The problem this site poses is one of mixed chemistry. A band of greasy side chains (Met6, Met7, Phe12, Phe13, Leu17, Val20) runs along helical surface, while charged and polar groups (Arg9, Glu15, Arg18, Asn19, Arg24, Glu48, Tyr65) stand around it. A binder has to cover the grease without stranding charge, its own or the target's. The target is an addiction module antidote protein from Nostocales, and the binder is a nanobody, a single antibody domain that makes contact chiefly through three loops, CDR1, CDR2 and CDR3. Every structure and every outcome here is computed: the effect of each swap is inferred from a structure prediction model's own rating of the interface, not measured. Residues are numbered sequentially along each chain, not by an antibody scheme.

Target: MKNTSMMGRSAFFLEALRNVVEARFGMTHFAEKTGLNRQNLYRALSSEGNPELRTISLVLHNLGYRLSIQPIRAVSSN

Starting binder, the first template: QVQLVESGGGSVQAGGSLRLSCAASGSIFSIYIMGWYRQAPGKQRELVAAISSRGRTEYADFVKGRFTISRDNAKNTVYLQMNSLKPEDTAVYYCKARALSAGPRLVTLEYWGQGTQVTVSS

Predicted structure:
Amino acid sequence: MKNTSMMGRSAFFLEALRNVVEARFGMTHFAEKTGLNRQNLYRALSSEGNPELRTISLVLHNLGYRLSIQPIRAVSSN
Amino acid sequence: QVQLVESGGGSVQAGGSLRLSCAASGSIFSIYIMGWYRQAPGKQRELVAAISSRGRTEYADFVKGRFTISRDNAKNTVYLQMNSLKPEDTAVYYCKARALSAGPRLVTLEYWGQGTQVTVSS
């Protein structure tokens, strides 16, 4: 299975993020709120999208989230 | 918390049909991306079909138009219509659900059913 599958990590994330935006604001209102082009936002937040990290960060910020990075496995130091 | 229960498996002769169902309980079903996977003895679990929250479908190459995934959000259920079954389709079929939970943190939710056996005899 390729990384572009909707059950794969990146394609899943974009589709699921779109669902969050739709549920909280609706895509039209969110585009107006953020100043993003609505059609570009639909394309970016799709299983086939390839948005820049900057775009993802802007979307998350307007939802009230920020990116947080954690190691793939637990760090053993206290 | 979501529970997934598969049904509709069984034994069928090659060329036959089966319809699998996966009923979801607990959370709002409409936000989930749903999938069917299968695992034959001694093999790795593999994706069969997936359906987005908005109804877009994806199929593994080996399906070749024989299977159709669909969803009924009012019934919190996803289906796999399996036609022209072959002995190589014999496997345990699992339902999977994924979503983002938008609480204090965005987290990935992932749930599996317990599986339903499909046996296709020649």
């Amino acid at each position: 299975m390729k990384n572009t599958s909707m059950m794969g990590r990146s394609a899943f994330f974009l589709e699921a993020l779109r669902n969050v935006v739709e549920a909280r604001f609706g895509m039209t209102h969110f585009a107006e709120k953020t100043g993003l082009n609505r059609q570009n936002l639909y394309r970016a937040l799709s299983s086939e999208g390839n948005p820049e990290l900057r775009t993802i960060s802007l979307v998350l910020h307007n939802l009230g989230y920020r990116l947080s990075i954690q190691p793939i496995r637990a760090v053993s130091s206290n | 918390q979501v529970q997934l229960v598969e049904s509709g498996g069984g034994s069928v002769q090659a060329g036959g049909s089966l319809r699998l169902s996966c009923a979801a309980s607990g959370s709002i079903f409409s936000i989930y991306i749903m999938g069917w996977y299968r695992q034959a003895p001694g093999k790795q679990r593999e994706l069969v079909a997936a359906i987005s929250s908005r109804g877009r479908t994806e199929y593994a190459d080996f399906v070749k138009g024989r299977f159709t995934i669909s969803r009924d959000n009012a019934k919190n259920t996803v289906y796999l219509q399996m036609n022209s079954l072959k002995p190589e389709d014999t496997a345990v079929y699992y339902c999977k659900a994924r979503a983002l939970s938008a609480g204090p943190r965005l987290v990935t939710l992932e749930y599996w059913g317990q599986g339903t056996q499909v046996t296709v005899s020649s």

In the starting model, CDR1 and CDR2 lie over Met6 and Met7, with Arg54 of the binder paired to the target's Glu22. CDR3 reaches across Phe12, Phe13 and Leu17 to Tyr65.

Trial 1 combines Met34Glu/Arg56Thr/Lys96Trp. In the template, Met34 (CDR1) only grazes the target's Met7, Arg56 (CDR2) lies against Met6 and hydrogen-bonds to Ser47, and Lys96 (CDR3) rests on Met7. Flag on the triple swap, by prediction: possible affinity loss. The template stays. The model does not place this variant reliably enough for its new contacts to be read, so the cause stays open; one plausible factor is that Thr56 is too short to replace arginine's reach to Ser47.

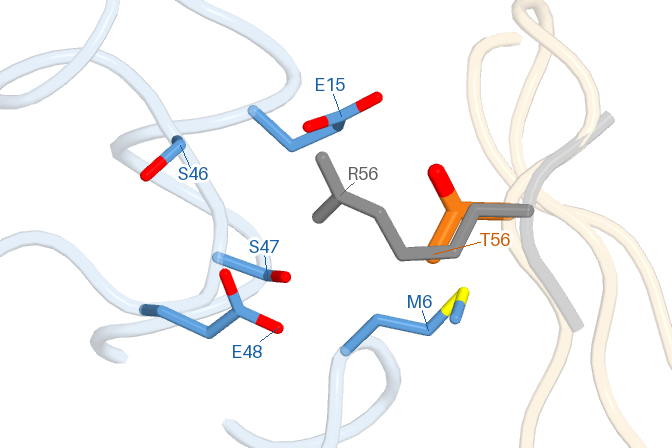
Close-up of Arg56Thr, laid onto the earlier design's pose, near target residues Met6, Glu15 and Ser47, with the old side chain gray, the new one orange and the target blue. Dashes in these pictures mark polar contacts in a single prediction; the description keeps to bonds found in a majority of the models.

Trial 2 changes three CDR3 positions at once: Leu100Gly/Gly103Val/Leu106Tyr. Leu100 covers Phe12, Phe13, Ala16 and Leu17 of the target, the backbone of Gly103 hydrogen-bonds to Tyr65, and Leu106 lies against Tyr65. Predicted binding verdict, the three swaps in the binder: much worsened. The template is kept. Again no dependable pose emerges, and the swaps cannot be separated, but glycine has no side chain with which to cover the greasy patch that Leu100 fills.

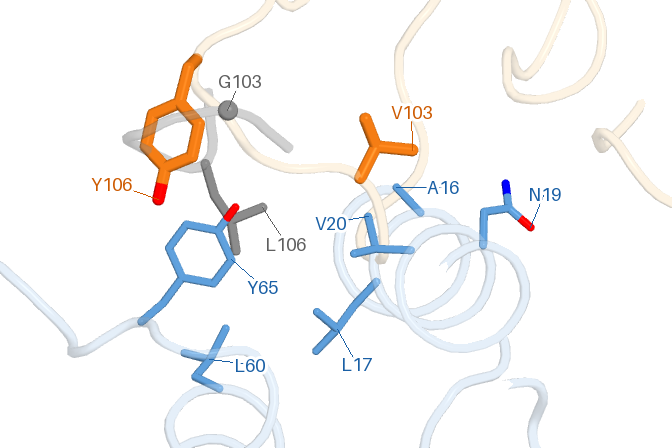
Close-up of Leu106Tyr and Gly103Val, laid onto the earlier design's pose, near target residues Leu17, Val20 and Tyr65.

Trial 3 moves to CDR2 with Ser53Val/Arg56Tyr/Thr57Tyr. Ser53 hydrogen-bonds to the target's Asn19, Arg56 keeps its contacts with Met6 and Ser47, and Thr57 makes only a marginal contact with Met6. The triple variant's affinity for the target is estimated to be lower than that of the template, which is therefore retained. The placement is too uncertain to show what replaces the old contacts. Valine cannot hydrogen-bond through its side chain, which may contribute, though the blame cannot be divided.

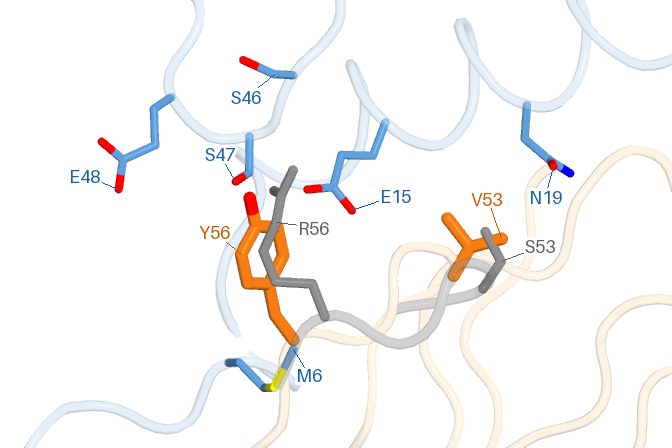
Close-up of Arg56Tyr and Ser53Val near target residues Met6, Asn19 and Ser47.

Trial 4 is a single swap, Ile33Ala, in CDR1. Ile33 sits centrally, against Met6, Met7, Phe12 and Glu15 of the target. Ile33Ala: a better binder, the model predicts, and it becomes the new template. Ala33 itself keeps only Phe12, but the whole pose shifts. Ser53 now hydrogen-bonds to Glu15 and Ser52 reaches Met7, while Glu58 gives up Ser5. The likely reason is size: a smaller side chain here may let the neighboring loop settle closer to Glu15.

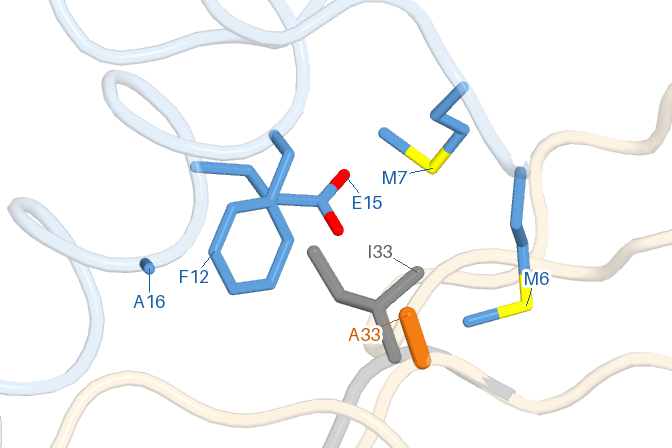
Close-up of Ile33Ala near target residues Met6, Met7, Phe12 and Glu15.

Trial 5 joins Ile28Asn/Arg98Glu/Thr108Ile. Ile28 (CDR1) has no steady contact with the target. In CDR3, the Arg98 side chain hydrogen-bonds to the backbone of Met6 and lies on Met6 and Phe12, while Thr108 just reaches Phe12. Effect of the three swaps on target engagement, as modelled: improved relative to the template. All three are carried forward. After another shift in pose, the Glu98 side chain hydrogen-bonds to Ser5 and to the backbone of Met6 and Met7, and Ile108 rests on Met7; Asn28 still touches nothing steadily. Gly103 loses its hydrogen bond to Tyr65. The richer hydrogen bonding of Glu98 is a reasonable explanation, but this trial alone cannot assign the credit.

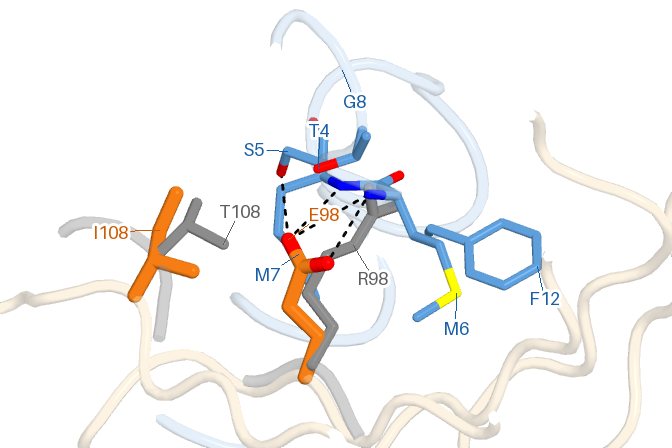
Close-up of Arg98Glu and Thr108Ile near target residues Ser5, Met6, Met7 and Phe12.

Trial 6 is Gly35Glu, at the end of CDR1, where Gly35 comes only marginally near the target's Met6. The Gly35Glu variant is likely, on the model's estimate, to bind the target less avidly than the template, so glycine stays. Glu35 does lie against Met6, but Ala33 loses its contact with that same residue, and Glu98 loses its hydrogen bond to the backbone of Met7. A probable reason is that a negative charge gains little from a methionine side chain.

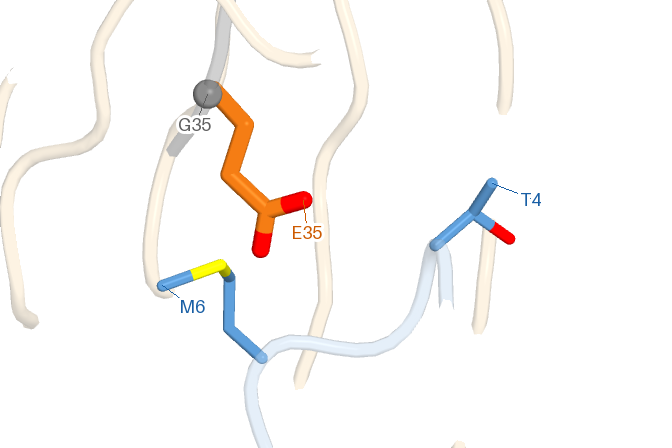
Close-up of Gly35Glu near target residues Thr4 and Met6.

Trial 7 tries Ala33Ser/Glu58Ile/Arg105Tyr. Ala33 now touches Met6 and Phe12; Glu58 (CDR2) forms a salt bridge with the target's Arg9 and lies on Phe12; Arg105 (CDR3) is at the fringe, near Tyr65. Flag on the combination, again a prediction: possible affinity loss. None of it is carried forward. Ser33 and Ile58 each keep Phe12, and Tyr105 stays peripheral. Isoleucine cannot pair with Arg9, so the lost salt bridge is a likely contributor, although Lys96 also loses its hydrogen bond to the backbone of Thr4.

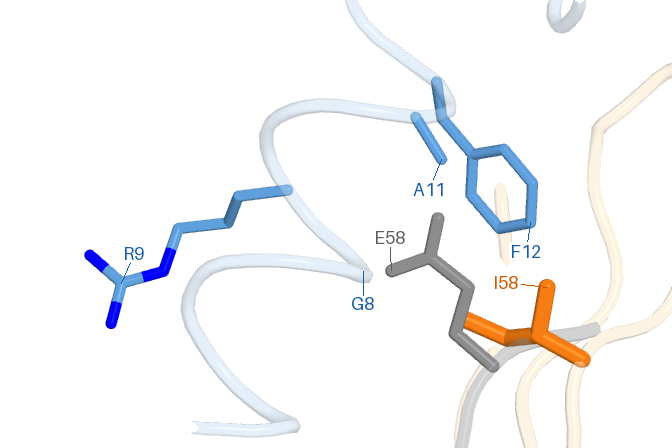
Close-up of Glu58Ile near target residues Arg9, Ala11 and Phe12.

Trial 8 sets Ile31Gln/Ile51Trp/Arg105Met. All three old residues are marginal: Ile31 (CDR1) near Asn19, Ile51 (CDR2) near Phe12, Arg105 near Tyr65. Predicted binding verdict, these swaps in the binder: much worsened. The template stands. Gln31 and Met105 remain marginal and Trp51 has no steady contact, yet Ser53 loses its hydrogen bond to Glu15 and Lys96 its bond to the Thr4 backbone. Bulky Trp51 may disturb the loop from within, but the direct contacts do not settle the matter.

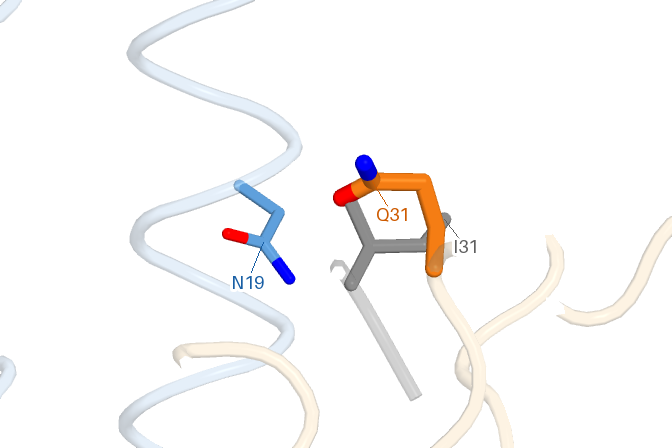
Close-up of Ile31Gln near target residue Asn19.

Trial 9 is Ala102Asp, in CDR3. Ala102 is only lightly in touch with Val20, Ala23 and Arg24 of the target. The Ala102Asp variant's affinity for the target is estimated to be higher than that of the template, and Asp102 is carried forward. It forms a salt bridge with Arg24, hydrogen-bonds to Tyr65 and lies against Val20. The backbone of Gly103 also regains its hydrogen bond to Tyr65, while Ser53 loses one to Glu15. Opposite charge is the natural explanation: an acid now faces an arginine that alanine left unpaired.

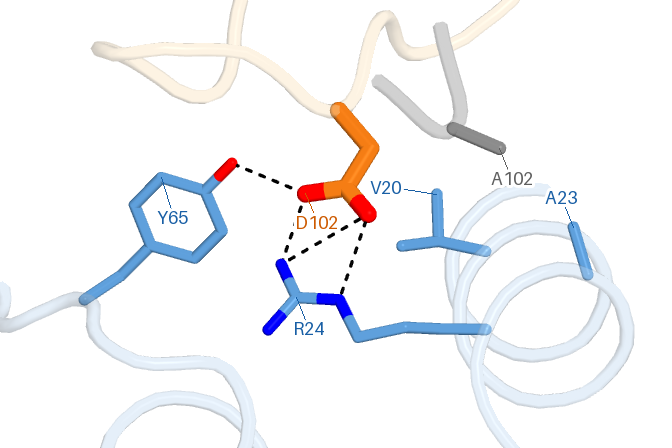
Close-up of Ala102Asp near target residues Val20, Arg24 and Tyr65.

Trial 10 is Ser52Arg, in CDR2. Ser52 is small, lies on Phe12 and hydrogen-bonds to the target's Glu15. Ser52Arg: a far worse binder, as predicted by the model, and serine is kept. Arg52 spreads over Ala11, Phe12, Glu15 and Ser47, but the hydrogen bond to Glu15 from this position is gone, and Arg56 is displaced from Ala11 and Ser47. Size is the probable fault, since the long side chain takes up space that Arg56 was using.

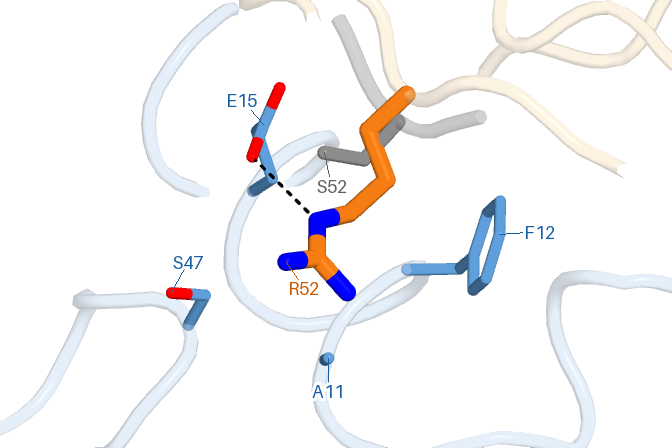
Close-up of Ser52Arg near target residues Ala11, Phe12, Glu15 and Ser47.

Trial 11 combines Arg54Leu/Arg56Ile/Gly103Asp. Arg54 (CDR2) hydrogen-bonds to Asn19 and, through its backbone, to Glu15, though it also lies close to the like-charged Arg18. Arg56 forms a salt bridge with Glu48 and touches Ala11 and Ser47; the Gly103 backbone holds Tyr65. Effect of the three swaps on target engagement, as modelled: strongly reduced relative to the template, which remains in place. Leu54 keeps Glu15 but not Asn19, Ile56 keeps only Ser47, and Asp103 has no steady contact, though the Leu106 backbone picks up a hydrogen bond to Tyr65. The loss of polar and charged partners fits the result, without showing which swap costs most.

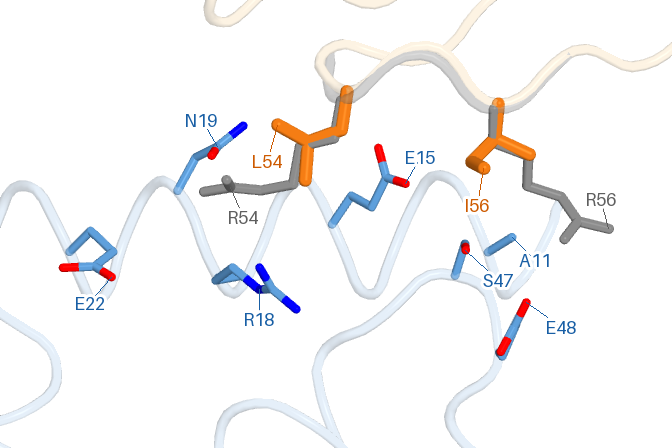
Close-up of Arg54Leu and Arg56Ile near target residues Glu15, Asn19, Ser47 and Glu48.

Trial 12 is Leu100Phe, in CDR3, where Leu100 covers Phe13, Ala16 and Leu17 of the target. The Leu100Phe variant is likely, by the model's reckoning, to bind the target less avidly than the template. Leucine stays. Phe100 actually touches more, adding Met7 and Val20, but Asp102 loses both Val20 and its salt bridge with Arg24. The larger ring probably crowds its neighbor, so the added greasy contact comes at the price of a charge pair.

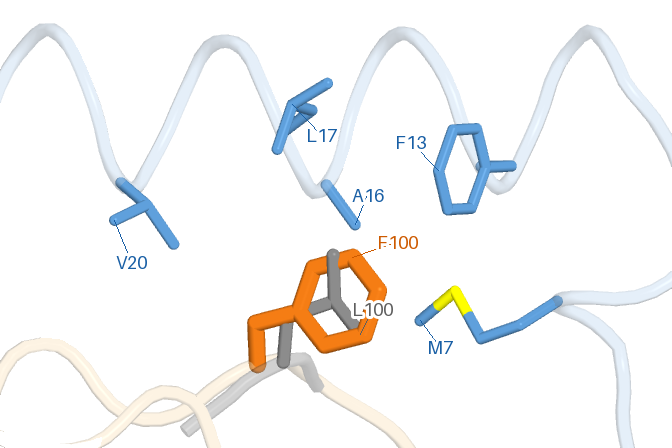
Close-up of Leu100Phe near target residues Met7, Phe13, Leu17 and Val20.

Trial 13 is Ile108Leu, late in CDR3, where Ile108 rests on the target's Met7. Flag on Ile108Leu, as a prediction: possible affinity loss. Isoleucine is retained. Leu108 makes only slight contact with Ser5 and Met7, Leu100 lets go of Leu17, and Asp102 again loses Arg24. The two side chains are equally greasy, so the difference presumably lies in shape.

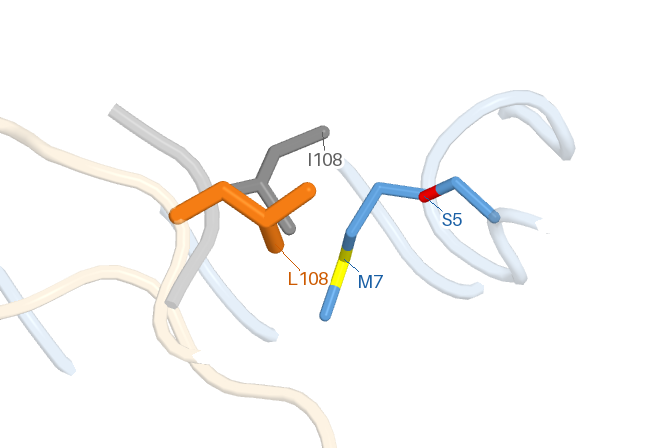
Close-up of Ile108Leu near target residues Ser5 and Met7.

Trial 14 is Gly103Thr. Gly103 meets the target through its backbone alone, with a hydrogen bond to Tyr65. Predicted binding verdict, Gly103Thr in the binder: worsened. Glycine is kept. Thr103 has no steady contact; the Leu106 backbone bonds to Tyr65 instead, but Asp102 loses its own hydrogen bond to Tyr65 and Arg56 its salt bridge with Glu48. A side chain at this position may simply take room that the loop needs.

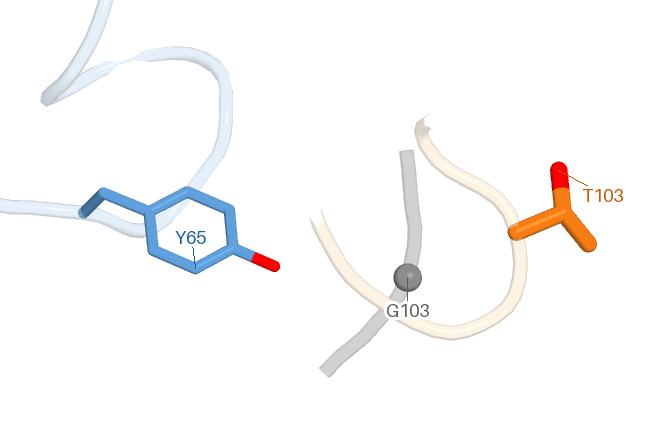
Close-up of Gly103Thr near target residue Tyr65.

Trial 15 is Glu98Leu, which changes one of the residues brought in together in trial 5. Glu98 hydrogen-bonds to Ser5 and to the backbone of Met6 and Met7. The Glu98Leu variant's affinity for the target is estimated to be lower than that of the template, so glutamate stays. Leu98 lies on Met7 and Phe12, the pose shifts, and Tyr37 loses its contacts with Thr4. Leucine's side chain cannot hydrogen-bond, which is the likeliest reason.

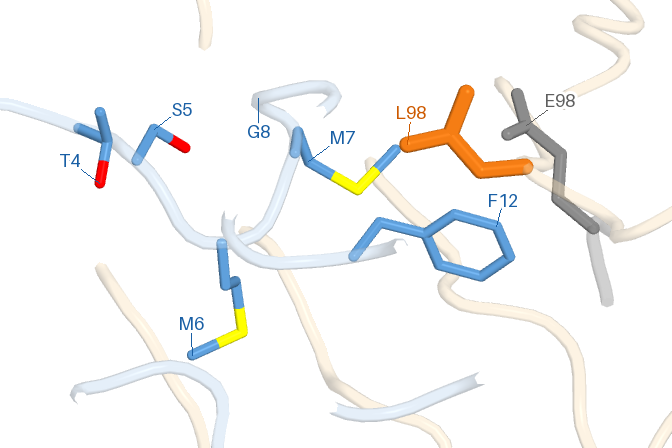
Close-up of Glu98Leu near target residues Ser5, Met6, Met7 and Phe12.

Trial 16 is Arg105Phe, at the edge of CDR3, where Arg105 makes only a marginal contact with Tyr65. Arg105Phe: no change in binding, according to the prediction, and the template stays as it is. Phe105 is just as marginal, which fits a position that contributes little.

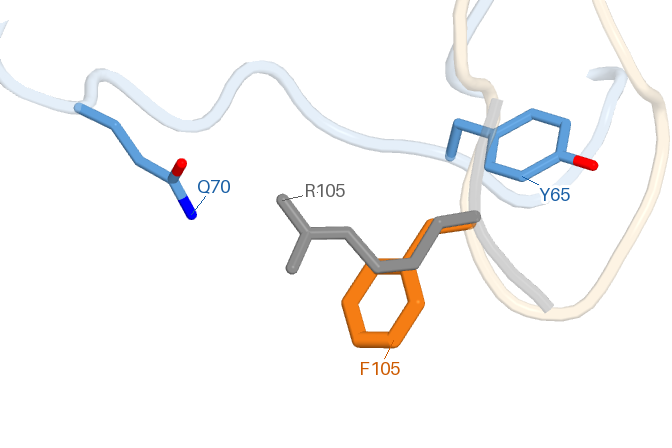
Close-up of Arg105Phe near target residues Tyr65 and Gln70.

The overall best is therefore the template set in trial 9, which carries Ile28Asn, Ile33Ala, Arg98Glu, Ala102Asp and Thr108Ile. It is predicted to bind far better than the starting design, with a confidently modelled interface.

Final binder: QVQLVESGGGSVQAGGSLRLSCAASGSNFSIYAMGWYRQAPGKQRELVAAISSRGRTEYADFVKGRFTISRDNAKNTVYLQMNSLKPEDTAVYYCKAEALSDGPRLVILEYWGQGTQVTVSS

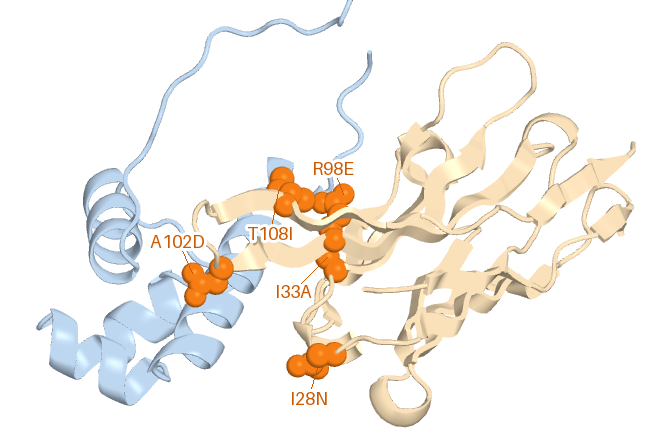
The whole final complex, with the target pale blue, the binder pale orange and the side chains that differ from the start shown as orange spheres.

What this target wants, as far as the predictions go, is a compact greasy core ringed by well-matched polar groups. At the core, they favor leucine at binder position 100, over Phe13, Ala16 and Leu17; phenylalanine there is predicted to be worse even with more contacts. They favor isoleucine over leucine at 108, against Met7, whereas its advantage over threonine was seen only alongside other swaps. Small residues suit the crowded places: alanine rather than isoleucine at 33, serine rather than arginine at 52, glycine rather than glutamate at 35 and glycine rather than threonine at 103.

Around the core, the predictions favor aspartate at 102 to meet Arg24 and Tyr65, and glutamate rather than leucine at 98 to hydrogen-bond with Ser5 and the backbone of Met6 and Met7. Arg54, Arg56 and Glu58 appear to serve Asn19, Glu48 and Arg9 respectively, but each was replaced only in combination, so their individual worth remains uncertain. Position 105 seems to accept either arginine or phenylalanine.

The things to avoid follow from the same pattern: bulk that pushes neighboring residues off their partners, a charge set against methionine with nothing to pair with, and greasy replacements where a hydrogen bond or salt bridge is already in place. A larger contact area, on these predictions, does not make up for a lost polar partner.